A single histidine stands out among the tyrosines at this site on a Streptomyces peptidoglycan-binding domain-containing protein, the target of a 94-residue minibinder. All structures and binding changes here are computed predictions, with nothing measured at the bench.

Target sequence: MTRARLAAAGMGAAVVATLTVSASPASASASWGYVRGVGAEFRNDWAAEGTVSASSYARSNVACFWQYILWAEGADELGAGSDTGVYDKSDIDGIFGANTTHATKNLQARWGLDDDGLVGPNTFSKADDNLVLYSGNTSNVNSEVIFHYEGDAHSFYVRRAPTSGNYGWYEGQTLYHASYNTRTCS

Starting binder: EEELIARINARLGDRGATVRVIGFELEEHEGVTFLRARVVKDDGSEESKVIPVVTLGDPDVSEDFGSTLAELIESSDDPEAVYDRIVAVVVSAL

Computed backbone of the complex, before any changes:
């Protein structure tokens, strides 16, 4: 009975444990293919992002986007006591490896988060608090919005595309798109 | 610049927009070149709208933008899209 009800979600409901019904909001942007948000309250735009790590989306522009955040925050890239390195531009390659994992854990600890080295919704939601509106109208989904990401060490410009809400960022005169499924960052 | 302003204002007028561009300026911040458009609204108030220039062109082609907006337009595979994006920026931030 109870179990049948779970399974009964019928045709459209079978369902159960399954199911696209239980496809979590935490993976909505990953299914979309880009870091994405359309909120007037932009410091909550990344709450539905996927998890980026050495074992998921490890070679992607979203990994590269996160590496830019590590650089902007001046995260420690190797363990304390054995390394004095701070994440810098030469570490950014769109490949979420051991260095990126280490720097992520250190930044998560700085932010009071679980320092698991997995960039999921909680970590992305902490990062979006550092967006500062530069240009555009966040209450209009058809407005291009330009943010300034203001990290502890550096800053860079971030774009939210009109209509789609796809996020990207600028390196000099190049616009990169924060794609889960491609890697064009170098 | 005056010819470019006239072309943009003609497009704004064709769309029934109630704003006019009165000037453009290029600014560079942290390696990114921005177009600042000064606009006046029909109530007489003025404001500025800013857009990264690389976003005005084809992102795959216009990465090496010259020192003027005219050079961006001349090098673009689709100059009409550049004009449309400028117009969209001027209108959408209102």
């Amino acid at each position: 009975m109870t179990r049948a009800r779970l399974a009964a979600a019928g045709m459209g409901a079978a369902v159960v444990a399954t199911l696209t019904v239980s496809a979590s909001p935490a993976s909505a942007s990953a299914s979309w293919g880009y870091v994405r948000g359309v909120g007037a309250e932009f410091r909550n735009d990344w709450a539905a992002e996927g998890t980026v790590s050495a074992s998921s989306y490890a070679r992607s522009n979203v990994a590269c986007f996160w590496q830019y955040i590590l650089w902007a925050e001046g995260a420690d890239e190797l363990g304390a006591g054995s390394d004095t390195g701070v994440y810098d531009k030469s570490d950014i390659d769109g490949i979420f490896g051991a260095n990126t994992t280490h720097a992520t854990k250190n930044l998560q600890a700085r932010w009071g988060l679980d320092d698991d080295g997995l960039v999921g919704p909680n970590t992305f939601s902490k990062a979006d608090d550092n967006l500062v509106l530069y240009s555009g109208n966040t209450s209009n989904v058809n407005s291009e919005v330009i943010f300034h990401y203001e990290g502890d060490a550096h800053s860079f410009y971030v774009r939210r595309a009109p209509t789609s809400g796809n996020y990207g960022w600028y390196e000099g005169q190049t616009l990169y798109h924060a794609s889960y499924n491609t890697r064009t960052c170098s | 610049e005056e010819e470019l302003i006239a072309r943009i204002n003609a497009r704004l007028g064709d769309r029934g927009a109630t704003v006019r561009v009165i000037g453009f300026e290029l600014e560079e911040h942290e390696g990114v070149t921005f177009l600042r458009a000064r606009v006046v609204k029909d109530d007489g108030s003025e404001e500025s709208k800013v857009i990264p220039v690389v976003t005005l062109g084809d992102p795959d082609v216009s990465e090496d933008f010259g020192s003027t907006l005219a050079e961006l337009i001349e090098s673009s595979d689709d100059p009409e899209a550049v004009y449309d994006r400028i117009v969209a920026v001027v209108v959408s931030a209102l």

That histidine is the target's H148, and the binder's E30 begins hydrogen-bonded to it. Throughout, residues numbered above 100 belong to the target and the rest to the binder. Each trial is compared with the parent sequence, the best design up to that point.

Trial 1 is F34L, and the predicted interaction with the target suffers badly. In the parent, F34 extends from the binder's second strand to lie against the target's Y134 and Y157. With leucine, the binder cannot be placed reliably. Leucine is still hydrophobic, so the two tyrosines probably need the size or flat face of an aromatic ring.

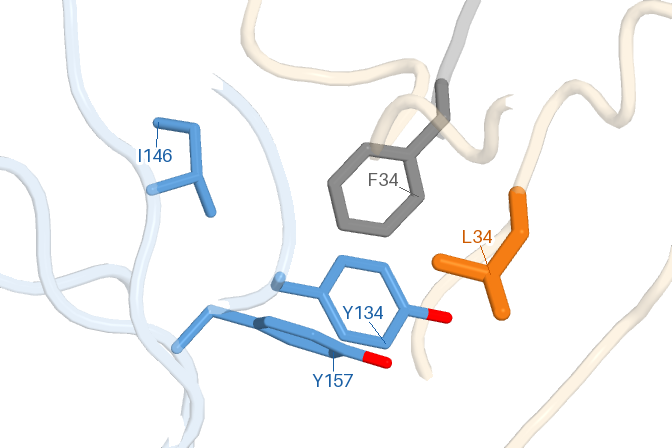
F34L beside target Y134, I146 and Y157, with the old side chain in gray, the new one in orange and target residues in blue. Here and below, any dashes link polar atoms that lie close in one sampled model; a bond that most other predictions lack is treated as absent in the text.

In trial 2, E30K/I51F/P52V is introduced into the parent sequence, and predicted binding declines steeply. The loop residue E30 had hydrogen-bonded to H148 and S155 and rested against Y157. On the third strand, P52 had sat against I146 and Y170, while I51 only grazed E144. The variant has no trustworthy placement. Reversing the charge at 30 and removing the proline ring are both plausible causes.

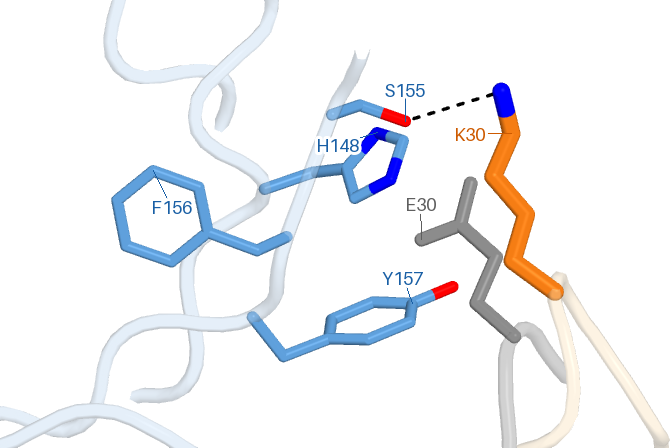
E30K with target H148, S155, F156 and Y157.

As a result of I51F/L94V in trial 3, predicted affinity is neither gained nor lost. F51 brushes E144 just as isoleucine did, and the shortened C-terminal residue gives up a faint contact with N137. Both positions look peripheral, which shifts suspicion for trial 2 toward E30K and P52V.

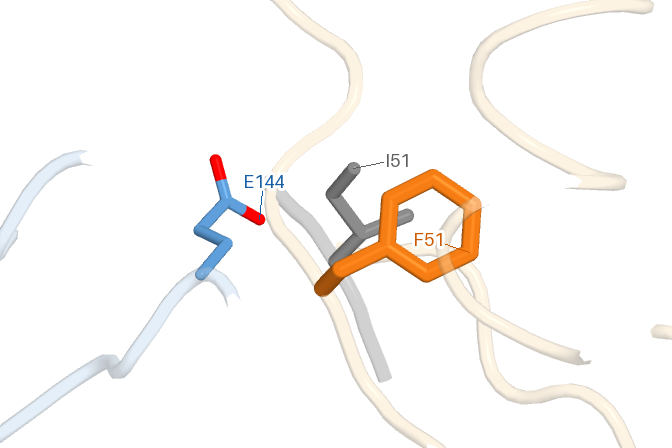
I51F with target E144.

Trial 4 tests I51M/V54L, by the model's reckoning about as good a binder as the parent. M51 drifts clear of the target, and loop residue 54 trades Y170 and Q173 for L175. P52 moves from Y170 toward E144, and new hydrogen bonds join T55 to E144 and the P59 backbone to R159. The backbone bonds from T33 to Q173 and S92 to N140 disappear. Gains and losses seem to cancel.

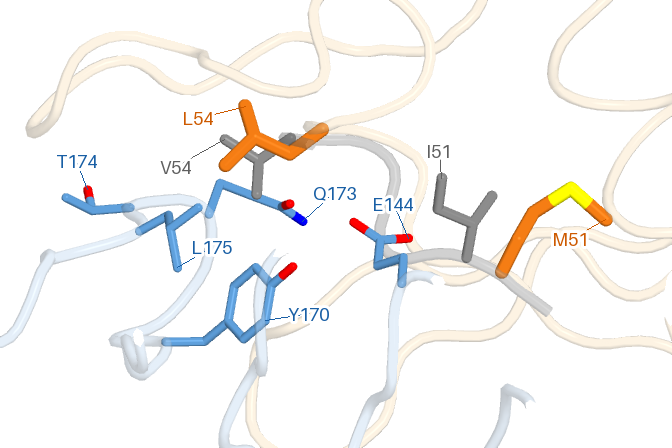
V54L and I51M with target E144, Y170, Q173, T174 and L175.

Trial 5 makes T55V, and the modelled interaction suffers. T55, in the loop after the third strand, had leaned on R159 and hydrogen-bonded to Y170. Valine has nearly the same shape and touches E144, R159 and Y170, but it has no hydroxyl to make that bond. V54 picks up L175, while T33 loses its backbone bond to Q173. This partly charged patch appears to prefer a polar partner.

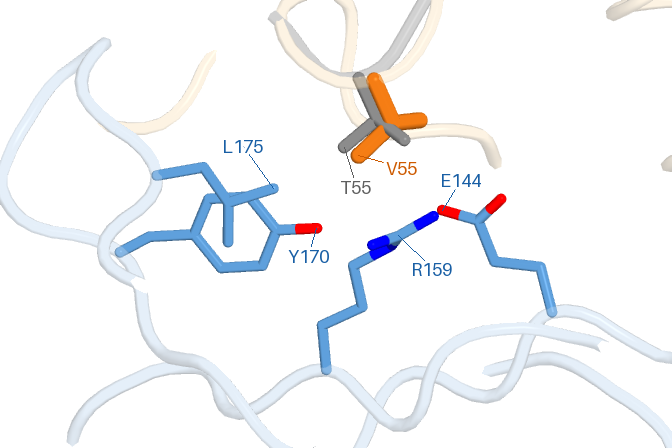
T55V with target E144, R159, Y170 and L175.

When E30S/E63S/A93K enters the parent sequence in trial 6, computed binding falls sharply. No dependable arrangement of the complex emerges. E63 had only skimmed Q173 and T174, and A93, in the third helix, had only skimmed N137. The likeliest cause is therefore at 30, where serine may be too short to reach H148 and S155, though the mutations are not separated.

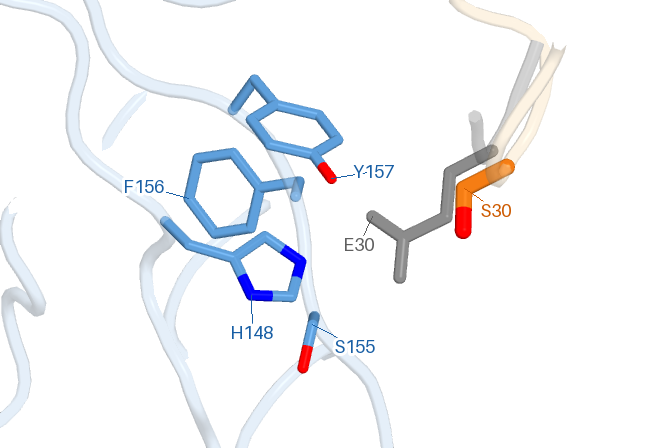
E30S with target H148, S155, F156 and Y157.

With E30W/V54I/E63A in trial 7, a great deal of predicted affinity is lost. Again the binder's position is uncertain, leaving no new contacts to read. V54I is a conservative change and E63 lies at the margin. Tryptophan offers bulk but cannot accept hydrogen bonds as a carboxylate does, so E30W is the leading suspect.

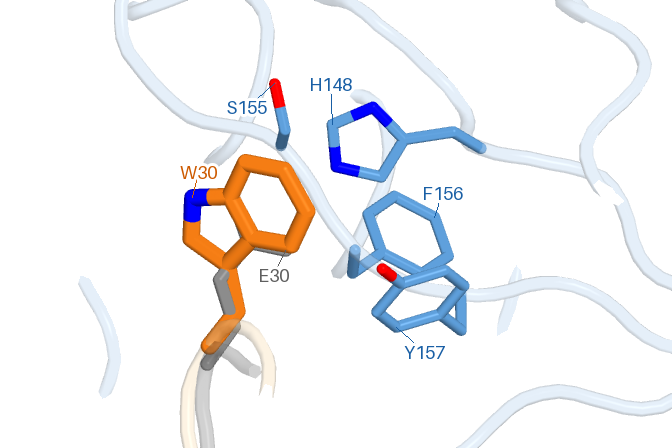
E30W with target H148, S155, F156 and Y157.

Trial 8 is E63L alone, which the model rates level with the parent. The glutamate's fleeting contacts with Q173 and T174 vanish, and leucine makes no lasting ones. This loop position does not seem to need its charge, which points further toward position 30 in trials 6 and 7.

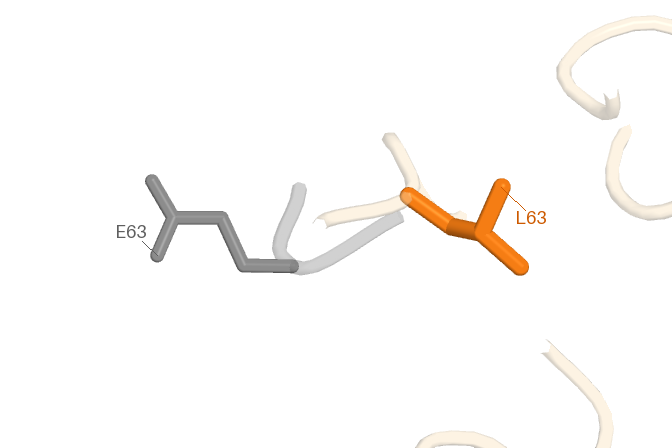
E63L, with the old binder overlaid on the new pose and no target residue near enough to draw.

In trial 9, with N9E/I51V/V54S, the predicted interaction weakens. Residue 9, in the first helix, stays off the target, and V51 still grazes E144. The clearest change is at 54, where valine had nestled against Y170 and Q173 and serine hardly reaches them. V32 gains Y157, and S92 loses its backbone bond to N140. Reduced hydrophobic contact at 54 is a reasonable explanation, though it is not isolated.

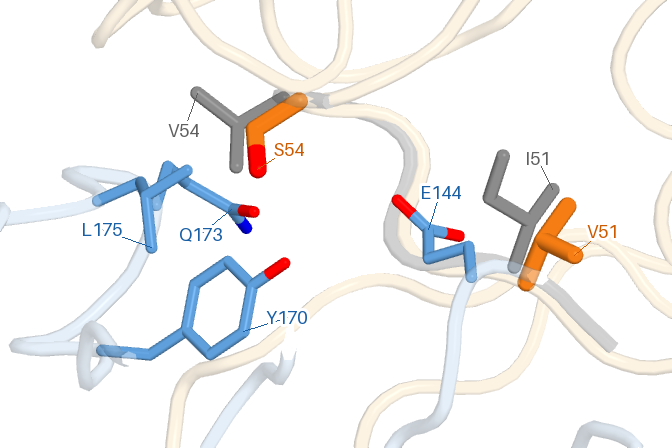
V54S and I51V with target E144, Y170, Q173 and L175.

Trial 10 introduces E30G/S45D/V89A into the parent sequence, and predicted binding declines. G30 keeps only a trace of contact with Y157 and has no side chain to bond with H148 or S155. Residue 45 remains away from the target, and A89 drops a marginal contact with E144. A new bond from T55 to E144 does not make up the difference. The missing glutamate again seems responsible, although the contacts do not show why this loss is milder than in the other E30 variants.

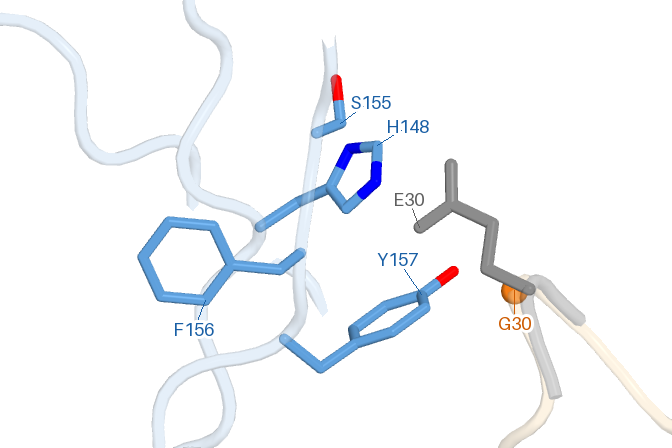
E30G with target H148, S155, F156 and Y157.

As a result of V50H/E63L/L94V in trial 11, predicted affinity is gained, and this variant becomes the parent. H50, on the third strand, keeps valine's contact with Y134 and its backbone hydrogen bond to S135. L63 and V94 make no persistent contact, while V32 adds Y157 and T55 bonds to E144. E63L and L94V each appeared in a neutral trial, so a histidine ring against Y134 may be what helps, but V50H is not tested alone.

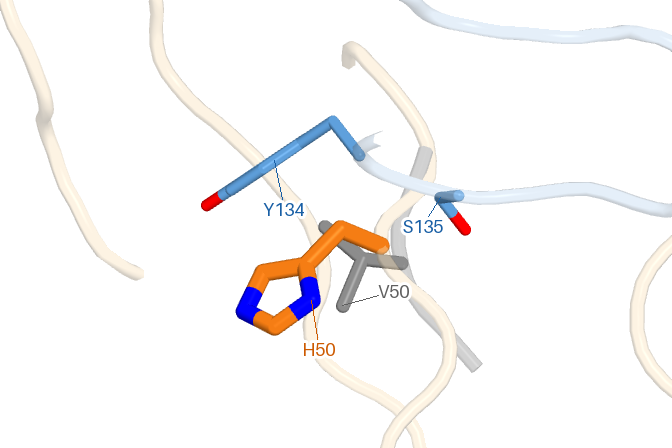
V50H with target Y134 and S135.

Trial 12 tests V32L/T33N/P52A, which the model reckons a weaker binder than the parent. On the second strand, L32 still meets Y157 and Y170, but N33 loses the backbone and side-chain hydrogen bonds that threonine made to Q173. A52 lets go of I146 and Y170 and merely brushes E144. The binder shifts, with H29 now bonding to Y134 and Y157, and E30 losing its close fit to H148 and its bond to S155. T33 and P52 may help hold the binder in register.

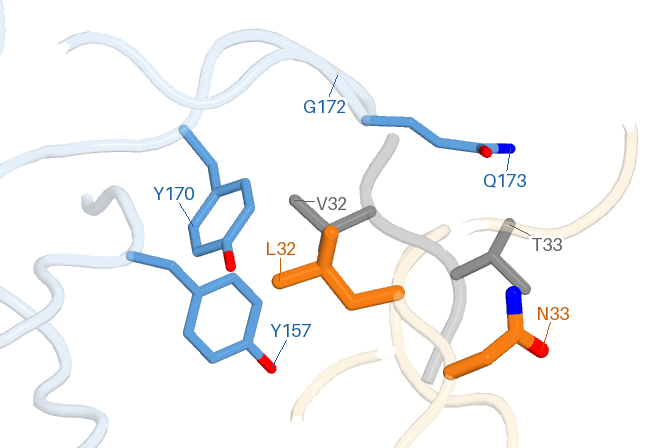
V32L and T33N with target Y157, Y170, G172 and Q173.

Trial 13 makes G31Q/F34S, and the computed interaction suffers severely. G31 had offered a loop backbone hydrogen bond to Q173, and F34 had bridged Y134 and Y157. The variant cannot be positioned with any assurance. Given trial 1, losing the aromatic ring could be enough, so the effect of glutamine at 31 remains unknown.

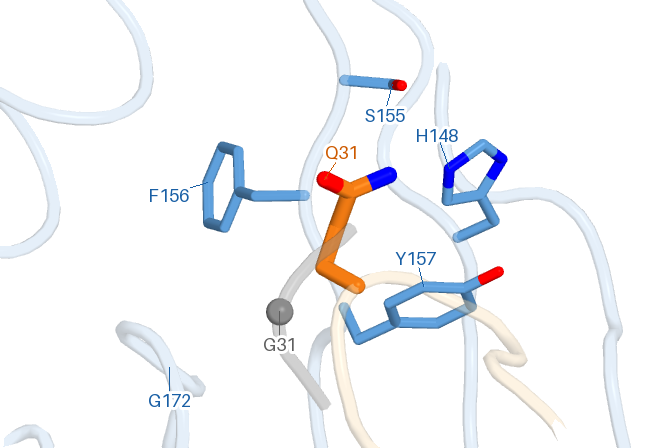
G31Q, with the variant overlaid on the earlier design's pose, beside target H148, S155, F156, Y157 and G172.

When T55G is introduced in trial 14, modelled binding declines. In this parent, T55 hydrogen-bonds to E144 and lies against R159 and Y170, and glycine does neither. The binder's R85 forms a salt bridge with E144, while T33 loses its backbone bond to Q173. Valine and glycine both lack a hydroxyl, which suggests that this group matters at 55.

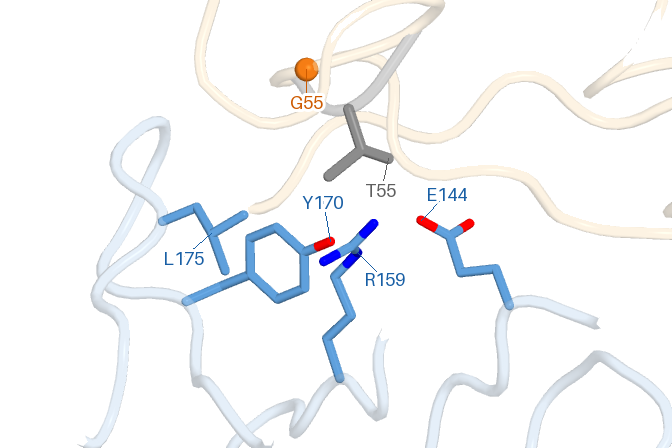
T55G with target E144, R159, Y170 and L175.

With S48A/G57M in trial 15, predicted affinity rises, and both mutations are carried forward. Neither the strand residue 48 nor the loop residue 57 holds a contact with the target, before or after. Elsewhere, L63 settles against Q173 and V32 slips off Y157. The contacts do not explain the gain, though a change in the binder's own conformation is possible.

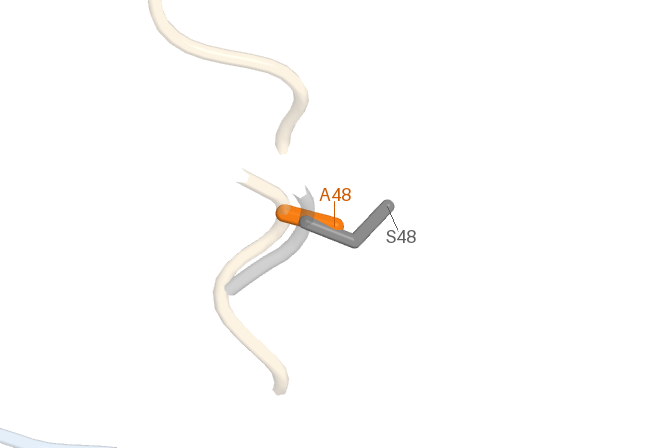
S48A, with no target residue near enough to draw.

Trial 16 is K49Y, by the model's reckoning a stronger binder, and it becomes the parent. Tyrosine on the third strand only grazes S135, as lysine did, and T55 loses its bond to E144. No new contact accounts for the result. Tyrosine favors strand structure and might steady the segment that meets S135.

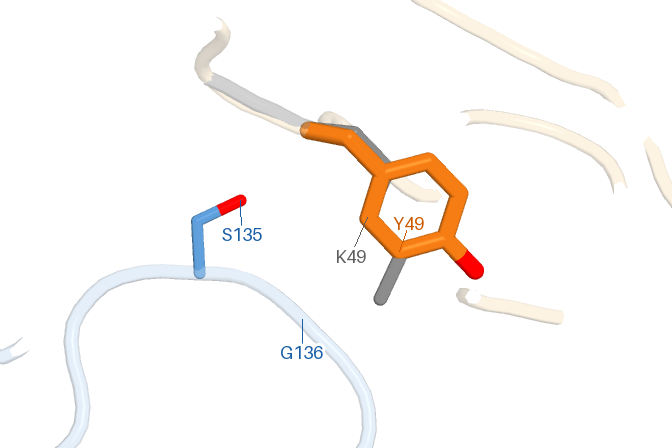
K49Y with target S135 and G136.

In trial 17, H50Y leaves the predicted interaction essentially unaffected, so H50 stays. Tyrosine preserves the contact with Y134 and the backbone bond to S135, and it lies more closely against that serine. Either ring seems to suit this spot.

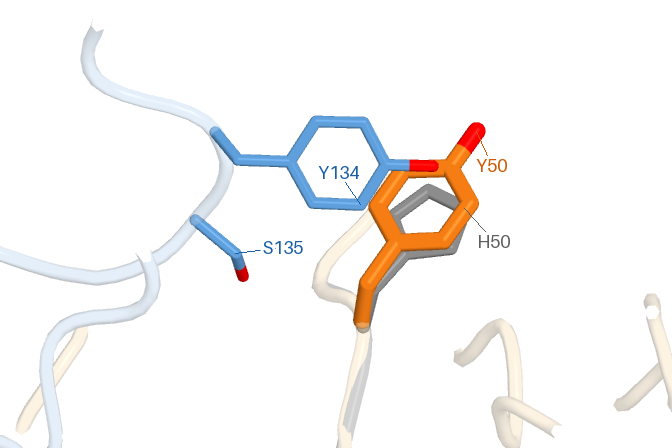
H50Y with target Y134 and S135.

When G31S/V32L is introduced in trial 18, predicted binding holds steady, and the parent is retained. S31 keeps the backbone bond to Q173, and L32 touches Y157 and Y170, as V32 does in this parent. E30 loses its bond to S155 without evident cost. Tolerance of V32L here suggests that T33N or P52A caused the loss in trial 12.

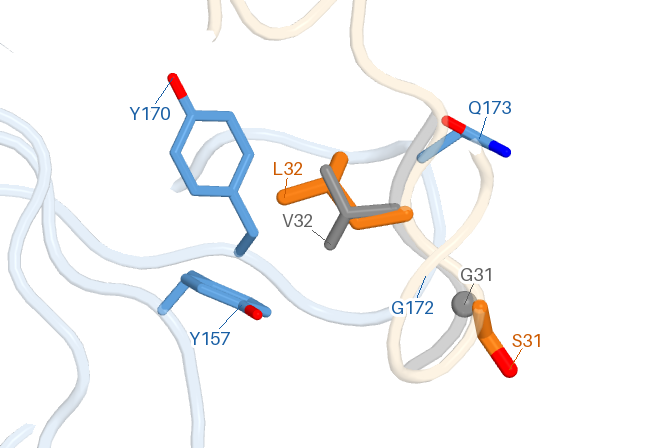
V32L and G31S with target Y157, Y170, G172 and Q173.

The best design comes from trial 16 and carries S48A/K49Y/V50H/G57M/E63L/L94V. It is predicted to bind far better than the starting design, with a confidently modelled interface.

Final binder: EEELIARINARLGDRGATVRVIGFELEEHEGVTFLRARVVKDDGSEEAYHIPVVTLMDPDVSLDFGSTLAELIESSDDPEAVYDRIVAVVVSAV

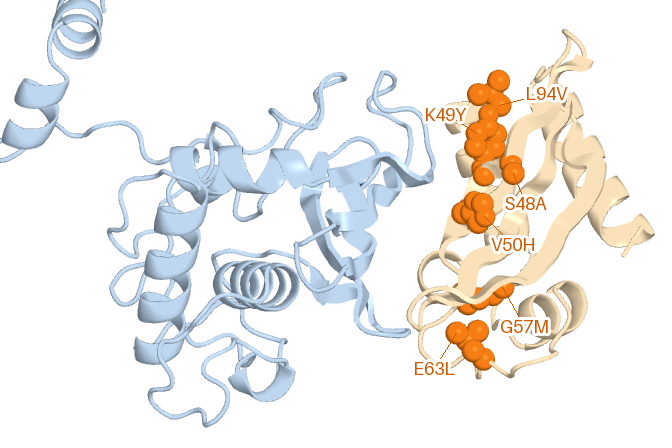
The whole final complex, with the target in pale blue, the binder in pale orange and side chains that differ from the start as orange spheres.

For this target, the predictions favor a binder that covers Y134, Y157 and Y170 with rings and hydrophobic side chains, and hydrogen-bonds to the residues around them. The clearest preferences are for phenylalanine at binder position 34, against Y134 and Y157, and threonine at 55, with its hydroxyl near Y170 or E144. Glutamate at 30, facing H148 and S155, is consistently favored, though it was only changed alongside other residues.

More tentatively, the predictions favor T33 bonding to Q173, P52 against I146 and Y170, valine or leucine at 32 and 54, and histidine or tyrosine at 50 with its backbone paired to S135. Y49 and the A48/M57 pair help for reasons the contacts leave open, while 51, 63 and 94 appear permissive. The changes to avoid are losing the ring at 34, the carboxylate at 30 or the hydroxyl at 55, and probably shrinking the side chains at 52 and 54.